# Shaping a minibinder against a ChrR-like cupin domain

The target is a ChrR-like cupin domain-containing protein from Micromonosporaceae: MDRLTMLDSAEIDRLPWWPVPGCPGVAAKDLWSAGDQHDALISYRPGCCTPGRPHLTAHQHIWVVAGSAMIAGRTAAAGSYLHVPPRTAHPITAGPQGCLLLQIHRPLPHGGEHPPTLG

The starting design is a 94-residue minibinder: MLTELEKELLKVILKVKKESPKAFSILAKALFEEFKEDKKIRKAYKKYLKSGDADEFLEKVIEKNAEVVFQYLKQLAFFYNLDLKEFREFKEKV

Here is the predicted structure of the unmutated complex.
């Protein structure tokens, strides 16, 4: 049984930023994980980008916490939400003030092309 | 000396090198930039670039700070869509 997790702003501030390899000016801060699931803050300096390679089985949910970003050919300002289905490219380029994203990554279970069904 | 968990991390990264050489080179360069103030790590990285054998370099960076190495691998796997069974299994242990 999973336990409730809460981080206040001071606790989040103390978590480390980890550079994203191959993406200068982009860093991630892990908030929570369980198995292949994870939630992170992603910080982009102005104009910096990530490739947004398609994930085979994962859904991602992305909230723009601050700043703005170009995502999938659209500008997303703070308060924007994006759902990225599996097999969907989603390159991200930060706007002129940079951006801070909350990213929620939810892969489907591994075990074939479809999740196992019991009923 | 590497702990047992650190030896497992090394094996996972060597699997990445085998299965995804381009992604591995990105990881290796990021680890070099993180630890390049360490003379032994600089020398091991140069040997890797010449020979293609990354074992010594990876052992030294893991010994220096395995947590940083793991975090960089996790970020690489996520942003470059690396879906390796061995890495998924390793994450369950940490």
């Amino acid at each position: 049984m999973d336990r409730l997790t809460m981080l206040d702003s001071a606790e989040i501030d103390r978590l480390p930023w980890w550079p994203v390899p191959g993406c200068p000016g982009v860093a991630a801060k892990d908030l929570w994980s369980a198995g292949d699931q994870h939630d992170a803050l992603i910080s982009y300096r102005p104009g910096c980008c990530t490739p947004g390679r398609p994930h085979l089985t994962a859904h991602q949910h992305i909230w723009v916490v601050a700043g703005s970003a170009m995502i999938a050919g659209r500008t997303a300002a703070a308060g924007s939400y994006l759902h990225v289905p599996p097999r969907t490219a989603h390159p991200i380029t930060a706007g002129p003030q940079g951006c801070l994203l909350l990213q929620i990554h939810r892969p489907l279970p591994h075990g074939g092309e479809h999740p196992p069904t019991l009923g | 000396m590497l702990t047992e968990l650190e030896k497992e991390l090394l094996k996972v990264i060597l699997k990445v090198k085998k299965e995804s050489p381009k992604a591995f080179s990105i990881l290796a360069k990021a680890l070099f930039e993180e630890f390049k103030e360490d003379k032994k790590i600089r020398k091991a990285y140069k040997k890797y670039l010449k020979s293609g054998d990354a074992d010594e370099f990876l052992e030294k960076v893991i010994e220096k700070n395995a947590e940083v190495v793991f975090q960089y691998l996790k970020q690489l796997a996520f942003f470059y869509n690396l879906d390796l069974k061995e890495f998924r299994e390793f994450k369950e242990k940490v």

The site combines a target loop running from Trp18 to Cys23, a strand surface bearing Asp30, His38, Ile42 and His105, and a second loop running from Pro51 to Thr57. Helix 5 of the binder makes most of the contacts, helped by the loop after it and by helices 2 and 6.

Structures and outcomes here are all computed, with each effect judged by comparing predicted interfaces rather than by experiment. Every candidate carries substitutions in the binder and is compared with the baseline, the best design up to that point.

## Around the target's Asp30 and Pro21

The first candidate combines K74Q and E92D, and its interaction is predicted to keep about the strength of the baseline. The binder's Lys74, on helix 5, forms a salt bridge with the target's Asp30, which the neutral glutamine only grazes. Position 92 has no steady contact in either form. The salt bridge thus appears dispensable in this setting. The starting design remains the baseline.

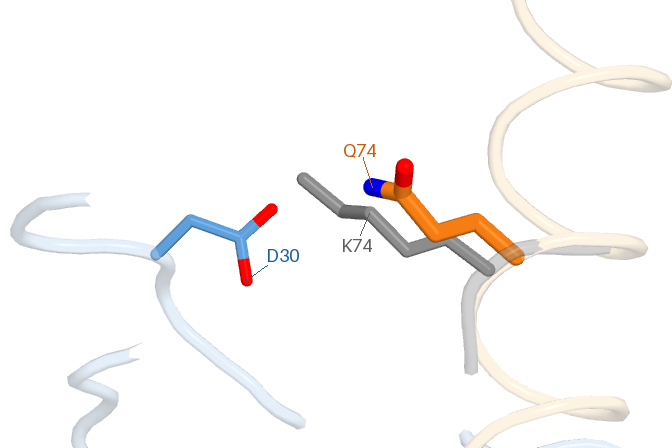
K74Q beside the target's Asp30, with the old side chain in gray, the new one in orange and target residues in blue. These views use one predicted model apiece and draw its polar contacts as dashes; the text follows the consensus of the predictions, so the two can differ.

With A30L, the complex is predicted to bind far less tightly than the baseline. The binder's Ala30, on helix 2, rests against the target's Pro21, whereas the leucine variant has no reliable placement on the target. A methyl group may be all that fits there, and alanine stays.

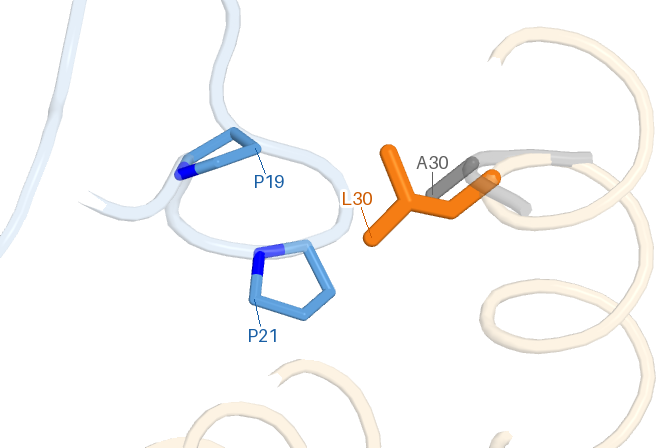
A30L with the target's Pro19 and Pro21.

## Along helix 5 and its neighbors

The next candidate carries I26L, V68K, Y80L and R88E, and in the prediction it seems to bind far less strongly than the baseline. In the baseline, Ile26 touches the target's Pro21, Val68 its Trp18, and Arg88 its Asp36 and His110. The binder's Tyr80 hydrogen-bonds to the target backbone at Pro21 and Gly22 and lies against Pro51 and Arg53. Leucine cannot make those side-chain hydrogen bonds, and Glu88 would bring like charges together. The variant has no dependable bound structure, and although it is dropped, no single substitution can be blamed.

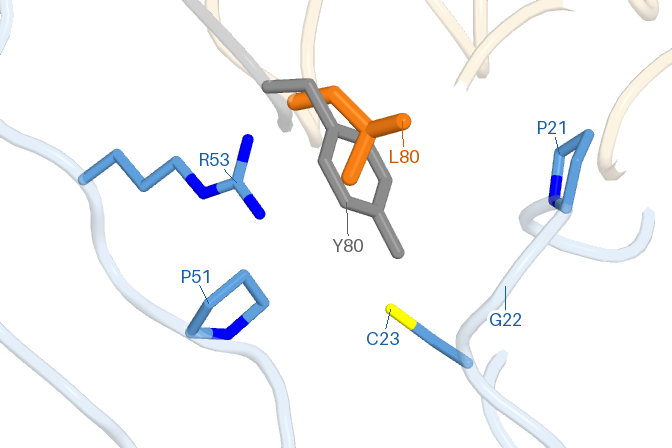
Y80L with the target's Pro21, Gly22, Cys23, Pro51 and Arg53.

For the variant with Q71E, Q75I, F79L and Y80E, predicted binding deteriorates sharply. The binder's Gln71 originally leans on the target's Trp18, Gln75 skims the surface from Trp18 to Asp30, and Phe79 sits against Val20, Ile42 and Thr50. No trustworthy arrangement emerges, so the set is discarded. Losing Tyr80 is a suspect shared with the previous candidate, but neither isolates it.

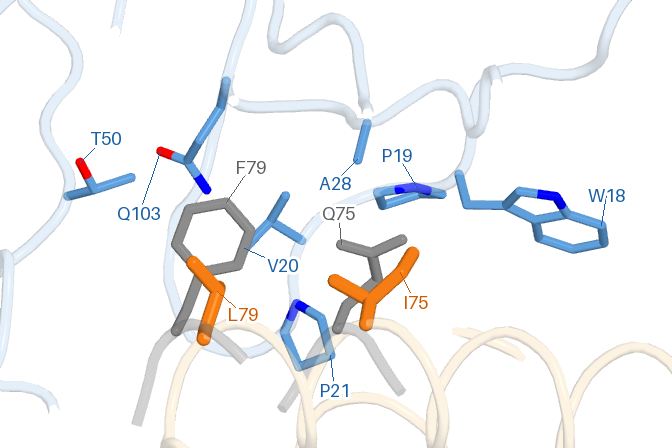
Q75I and F79L with target residues including Trp18, Val20, Pro21, Ala28 and Thr50.

The Y72P and F78P variant, set against the baseline, is predicted to be a much weaker binder. The binder's Tyr72 covers the target's Trp18, Pro19 and Pro21, while Phe78 meets His38, His55, Gln103 and His105. Proline removes these broad rings and lacks the backbone NH that a helix needs, so helix 5 itself may suffer. The variant finds no convincing docking position and is set aside.

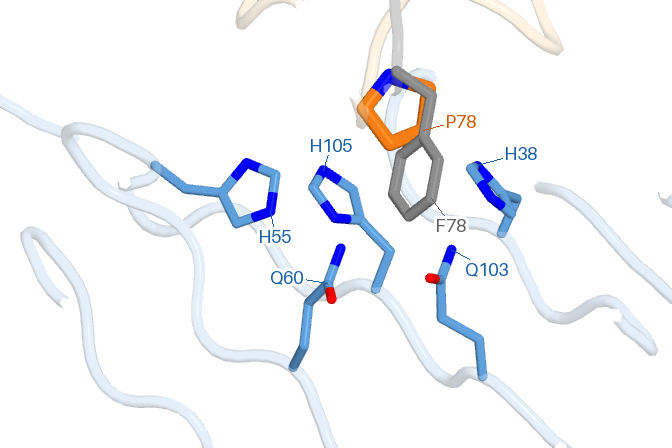
F78P with the target's His38, His55, Gln60, Gln103 and His105.

## Helix 6 and the target's Gly35 and Asp36

With A23L and K91M, the predicted interaction gains strength over the baseline. The binder's position 23, on helix 2, has no lasting target contact before or after. On helix 6, Lys91 gives up its salt bridge with the target's Asp36, and the nonpolar methionine settles against Gly35, where the lack of a side chain leaves the backbone accessible.

Elsewhere, the binder's Gln75 reaches the target's Pro21 and Phe79 reaches Ala28. The binder also loses contacts, from Leu76 to Pro21, from Phe78 to Gln103 and from Asn81 to the Pro54 backbone. The gain cannot be assigned to either substitution, and both enter the baseline.

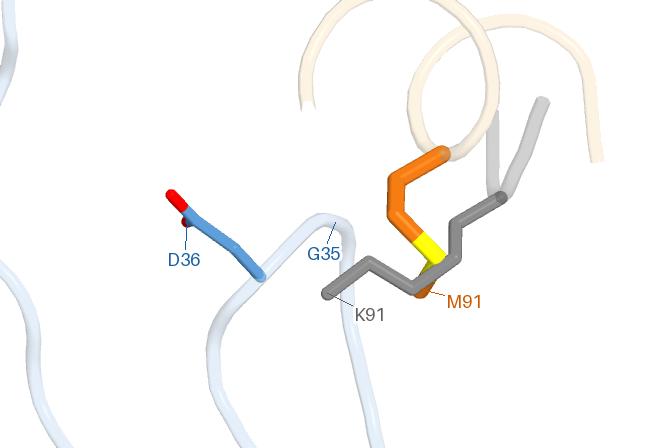
K91M with the target's Gly35 and Asp36.

## Facing the target's Asp30

With K74F, the complex is expected to bind far less tightly than the baseline. Phenylalanine removes the binder's salt bridge with the target's Asp30, and the model cannot place the variant with confidence. Since glutamine was tolerated earlier, lost charge is probably not the whole explanation. A rigid, nonpolar ring may fit poorly beside a carboxylate.

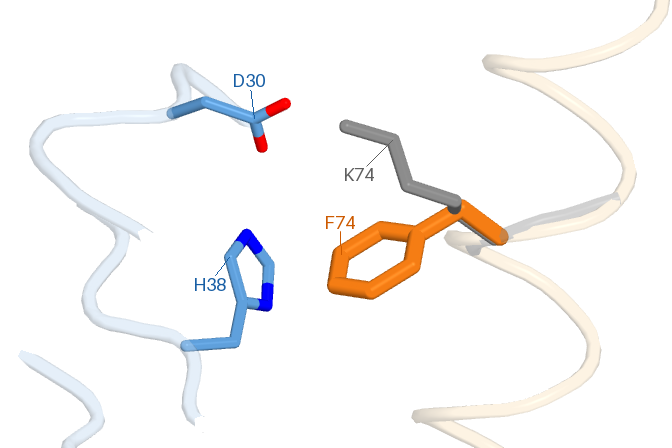
K74F, laid onto the earlier design's pose, with the target's Asp30 and His38.

The K74Y variant seems, by prediction, to bind less strongly than the baseline. The salt bridge to the target's Asp30 again disappears, and the bound arrangement is uncertain. The drop is smaller than with phenylalanine, perhaps because a hydroxyl suits polar surroundings better. The binder keeps Lys74.

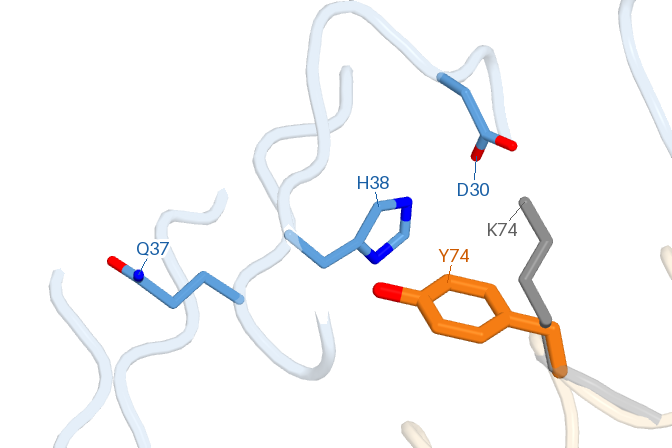
K74Y, laid onto the earlier design's pose, with the target's Asp30, Gln37 and His38.

## The end of helix 5 and the following loop

For F79H, predicted binding improves. The binder's Phe79 touches the target's Val20, Ala28, Ile42 and Thr50, while the smaller, more polar histidine keeps only Val20 and Ile42. Around it, the binder's Gln75 trades its contact with the target's Pro21 for a hydrogen bond to Asp30, Tyr72 engages Trp18, and Leu76 returns to Pro21. The smaller ring may let the whole helix seat better. His79 is carried forward.

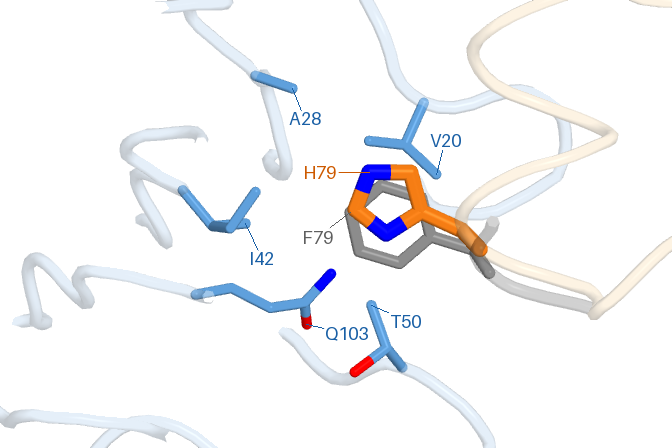
F79H with the target's Val20, Ala28, Ile42, Thr50 and Gln103.

The N81A variant, set against this baseline, is predicted to be a stronger binder. The binder's Asn81, in the loop after helix 5, hydrogen-bonds at this stage to the target's Arg53 backbone and His55. Alanine simply nestles against both residues. Meanwhile, the binder's Phe78 backbone gains a hydrogen bond to the target's His55, Asp83 meets Leu56, and Arg88 hydrogen-bonds to His110. Trimming the side chain plausibly allows a closer fit that outweighs the bonds lost. Ala81 joins the baseline.

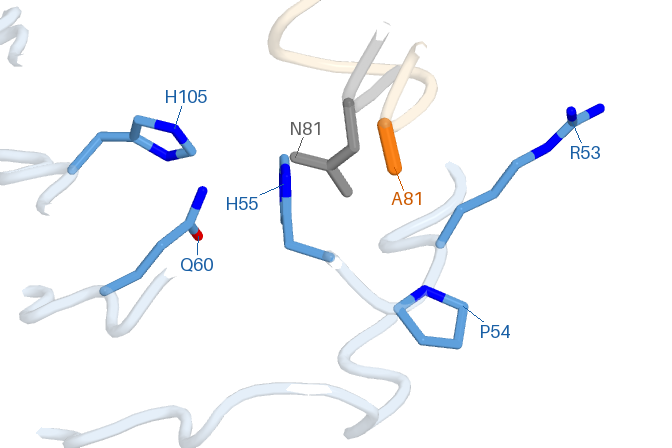
N81A with the target's Arg53, Pro54, His55, Gln60 and His105.

With Q71N and H79E, the modelled interaction keeps roughly the strength of the baseline. The binder's Asn71 stays against the target's Trp18 and adds a hydrogen bond to it. Glu79 retains the target's Val20, leaves Ile42 for Thr50 and Pro51, and hydrogen-bonds to the Gly52 backbone.

The binder also gains contacts from Glu67 to the target's Trp18 and from Gln75 to Ala28, but loses those from Tyr80 to Pro21, Ala81 to Arg53 and Asp83 to Leu56. The gains and losses appear to cancel, and the baseline stands.

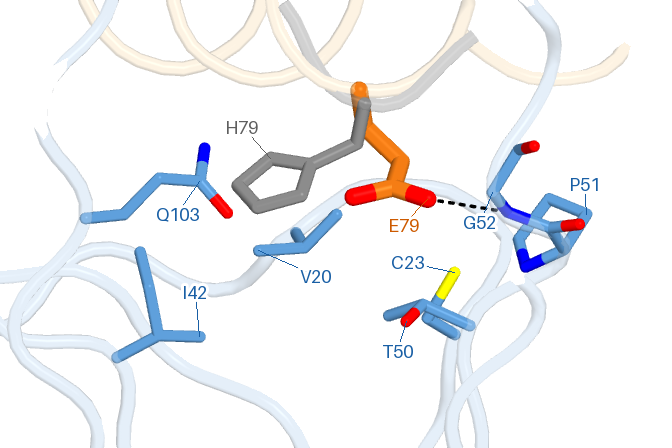
H79E with target residues including Val20, Ile42, Thr50, Pro51 and Gly52.

With F78Q, the complex is predicted to bind much less tightly than the baseline. The binder's Phe78 lies against the target's His38, with its backbone bonded to His55, whereas the glutamine variant has no well-defined position on the target. This suggests that the histidine-rich patch, although polar, prefers a nonpolar partner against its rings. The substitution is not kept.

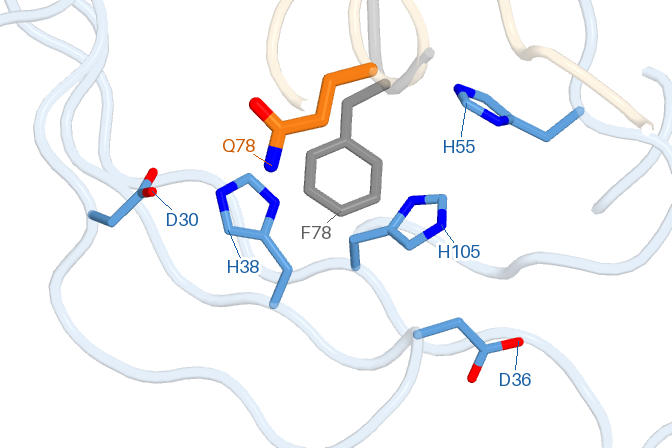
F78Q, laid onto the earlier design's pose, with target residues including His38, His55 and His105.

## The two target loops

The I26D variant seems to bind less strongly than the baseline in the model. Like the isoleucine on helix 2, aspartate touches the target's Pro21, and it also reaches Gly22, whose backbone gains a hydrogen bond from the binder's Tyr80. However, the binder's Phe78 loses its bond to the target's His55, and Asp83 leaves Leu56. A charge against a proline ring is probably costly, and Ile26 stays.

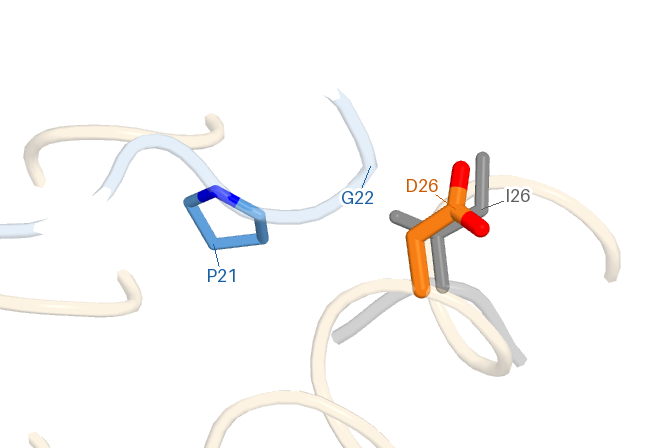
I26D with the target's Pro21 and Gly22.

For D83N, predicted binding deteriorates. The binder's loop residue Asp83 rests on the target's Leu56, which asparagine scarcely reaches. The two side chains are nearly the same size, and the contacts do not explain why the charged one does better. Aspartate is retained.

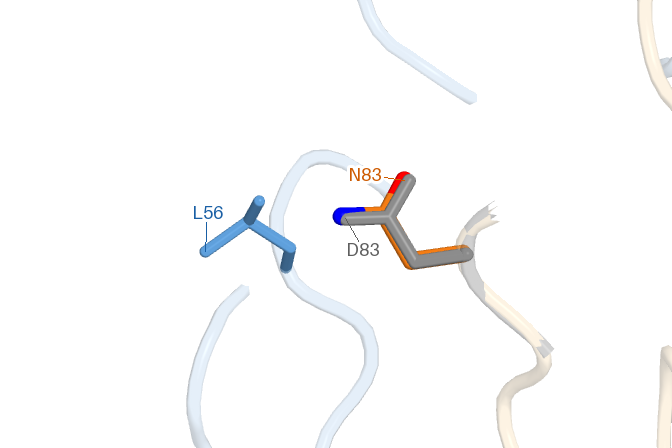
D83N with the target's Leu56.

The A30L variant, now set against the current baseline, is predicted to be a far weaker binder. This time the leucine does sit on the target's Pro21, as alanine did, but the binder's Asp83 loses the target's Leu56. Extra bulk on helix 2 may shift the binder enough to disturb a distant contact. Alanine stays again.

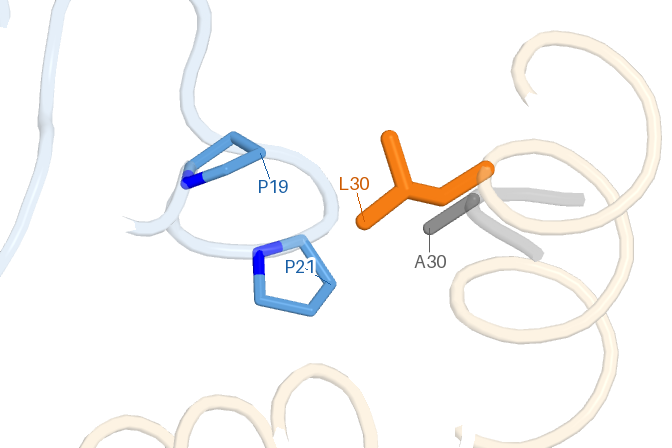
A30L with the target's Pro19 and Pro21.

With A81G and R88Q, the predicted interaction loses strength against the baseline. The binder's Ala81 fits against the target's Arg53 and His55, which glycine only brushes. Gln88 loses the arginine's hydrogen bond and packing with the target's His110 and hardly reaches Asp36. A new hydrogen bond from the binder's Asp83 to the target's Leu56 backbone does not make up the difference. Either shortened side chain could be responsible, and neither is kept.

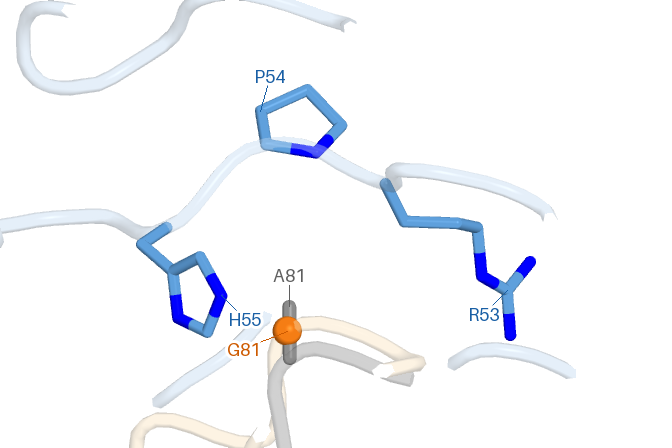
A81G with the target's Arg53, Pro54 and His55.

## The nonpolar face of helix 5

With I13L, L76F, A77I and F78L, the complex is predicted to bind more tightly than the baseline. The binder's Phe76 keeps the leucine's contact with the target's Pro21, now offering a flat ring to the proline. Leu78 keeps the target's His38 and adds His105, although the backbone bond to His55 goes. Positions 13 and 77 make no steady target contact, so any effect there probably comes through the binder's own packing.

The binder's Leu27 takes over from Ile26 on the target's Pro21, while Gln75 leaves Trp18 and Tyr80 no longer packs against Pro21. All four substitutions enter the baseline, and they share the credit. Position 78 evidently need not be aromatic in this setting.

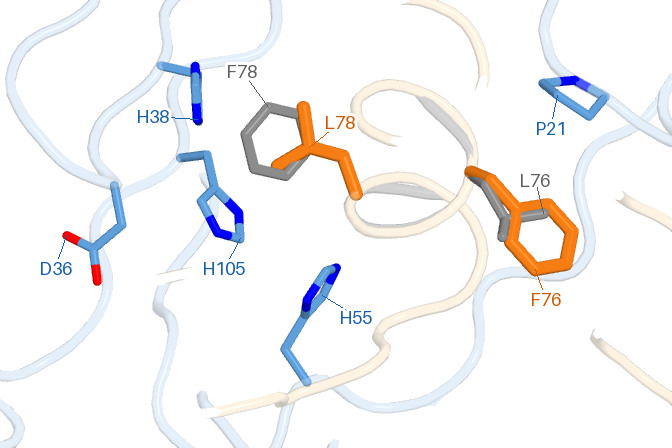
F78L and L76F with the target's Pro21, Asp36, His38, His55 and His105.

## Charged positions on the binder

The variant with K36E and E92K seems, in the prediction, to bind about as strongly as the baseline. Neither the binder's loop position 36 nor position 92 on helix 6 holds a steady target contact, before or after. That distance from the interface probably explains why the charge reversals matter little, and the baseline is unchanged.

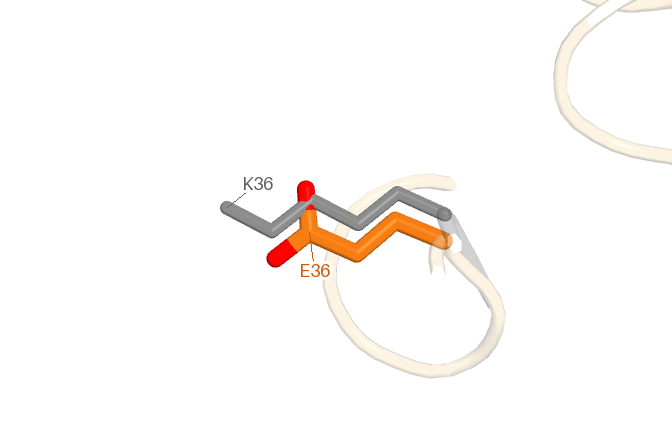
K36E, with no target residue close enough to be drawn.

For K74E, predicted binding deteriorates greatly. The binder's salt bridge with the target's Asp30 is removed, and no credible bound structure is found. Two facing carboxylates would repel, which could explain why glutamate fares so much worse than the similarly shaped glutamine did earlier. Lys74 stays.

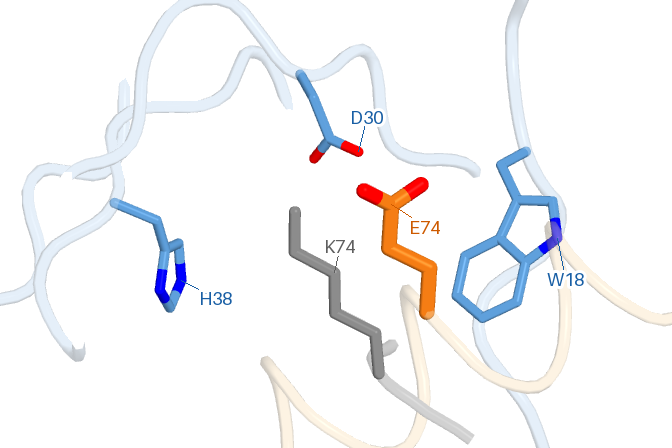
K74E with the target's Trp18, Asp30 and His38.

## What the target wants from a binder

The best design overall carries I13L, A23L, L76F, A77I, F78L, F79H, N81A and K91M. It is predicted to bind far better than the start, with a confidently modelled interface.

Its sequence is: MLTELEKELLKVLLKVKKESPKLFSILAKALFEEFKEDKKIRKAYKKYLKSGDADEFLEKVIEKNAEVVFQYLKQFILHYALDLKEFREFMEKV

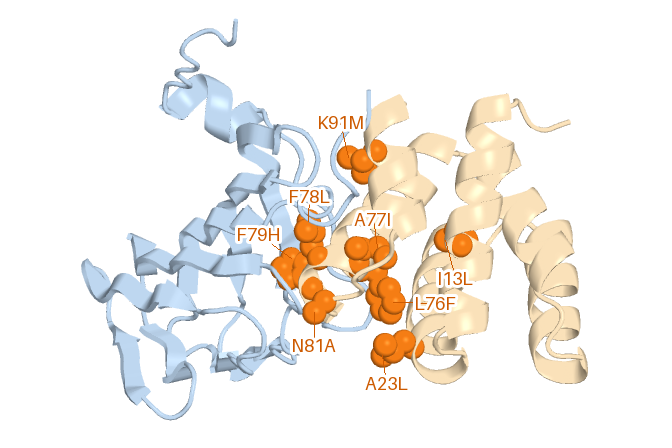
The whole final complex, with the target in pale blue, the binder in pale orange and side chains that differ from the start as orange spheres.

The predictions favor a largely nonpolar cover for the target's Trp18 and Pro21. The binder's Val68, Gln71 and Tyr72 meet the tryptophan, while Leu27, Ala30, Tyr72 and Phe76 surround the proline. Position 30 does best small, and aspartate is disfavored at 26.

Opposite the target's Asp30, the predictions favor Lys74 for a salt bridge, alongside a hydrogen bond from Gln75. Glutamine appears tolerable at 74, while aromatic rings and glutamate are best avoided.

At the end of helix 5, they favor a nonpolar residue at 78, leucine in the best design, against the target's His38 and His105. Histidine is preferred to phenylalanine at 79, against the target's Val20 and Ile42. The binder's Tyr80 spans both target loops and looks worth keeping, although it is never changed alone. Beyond it, the predictions favor a compact alanine at 81 against the target's Arg53 and His55, and aspartate over asparagine at 83. Prolines within helix 5 look risky, and reversing charges away from the site appears to offer little.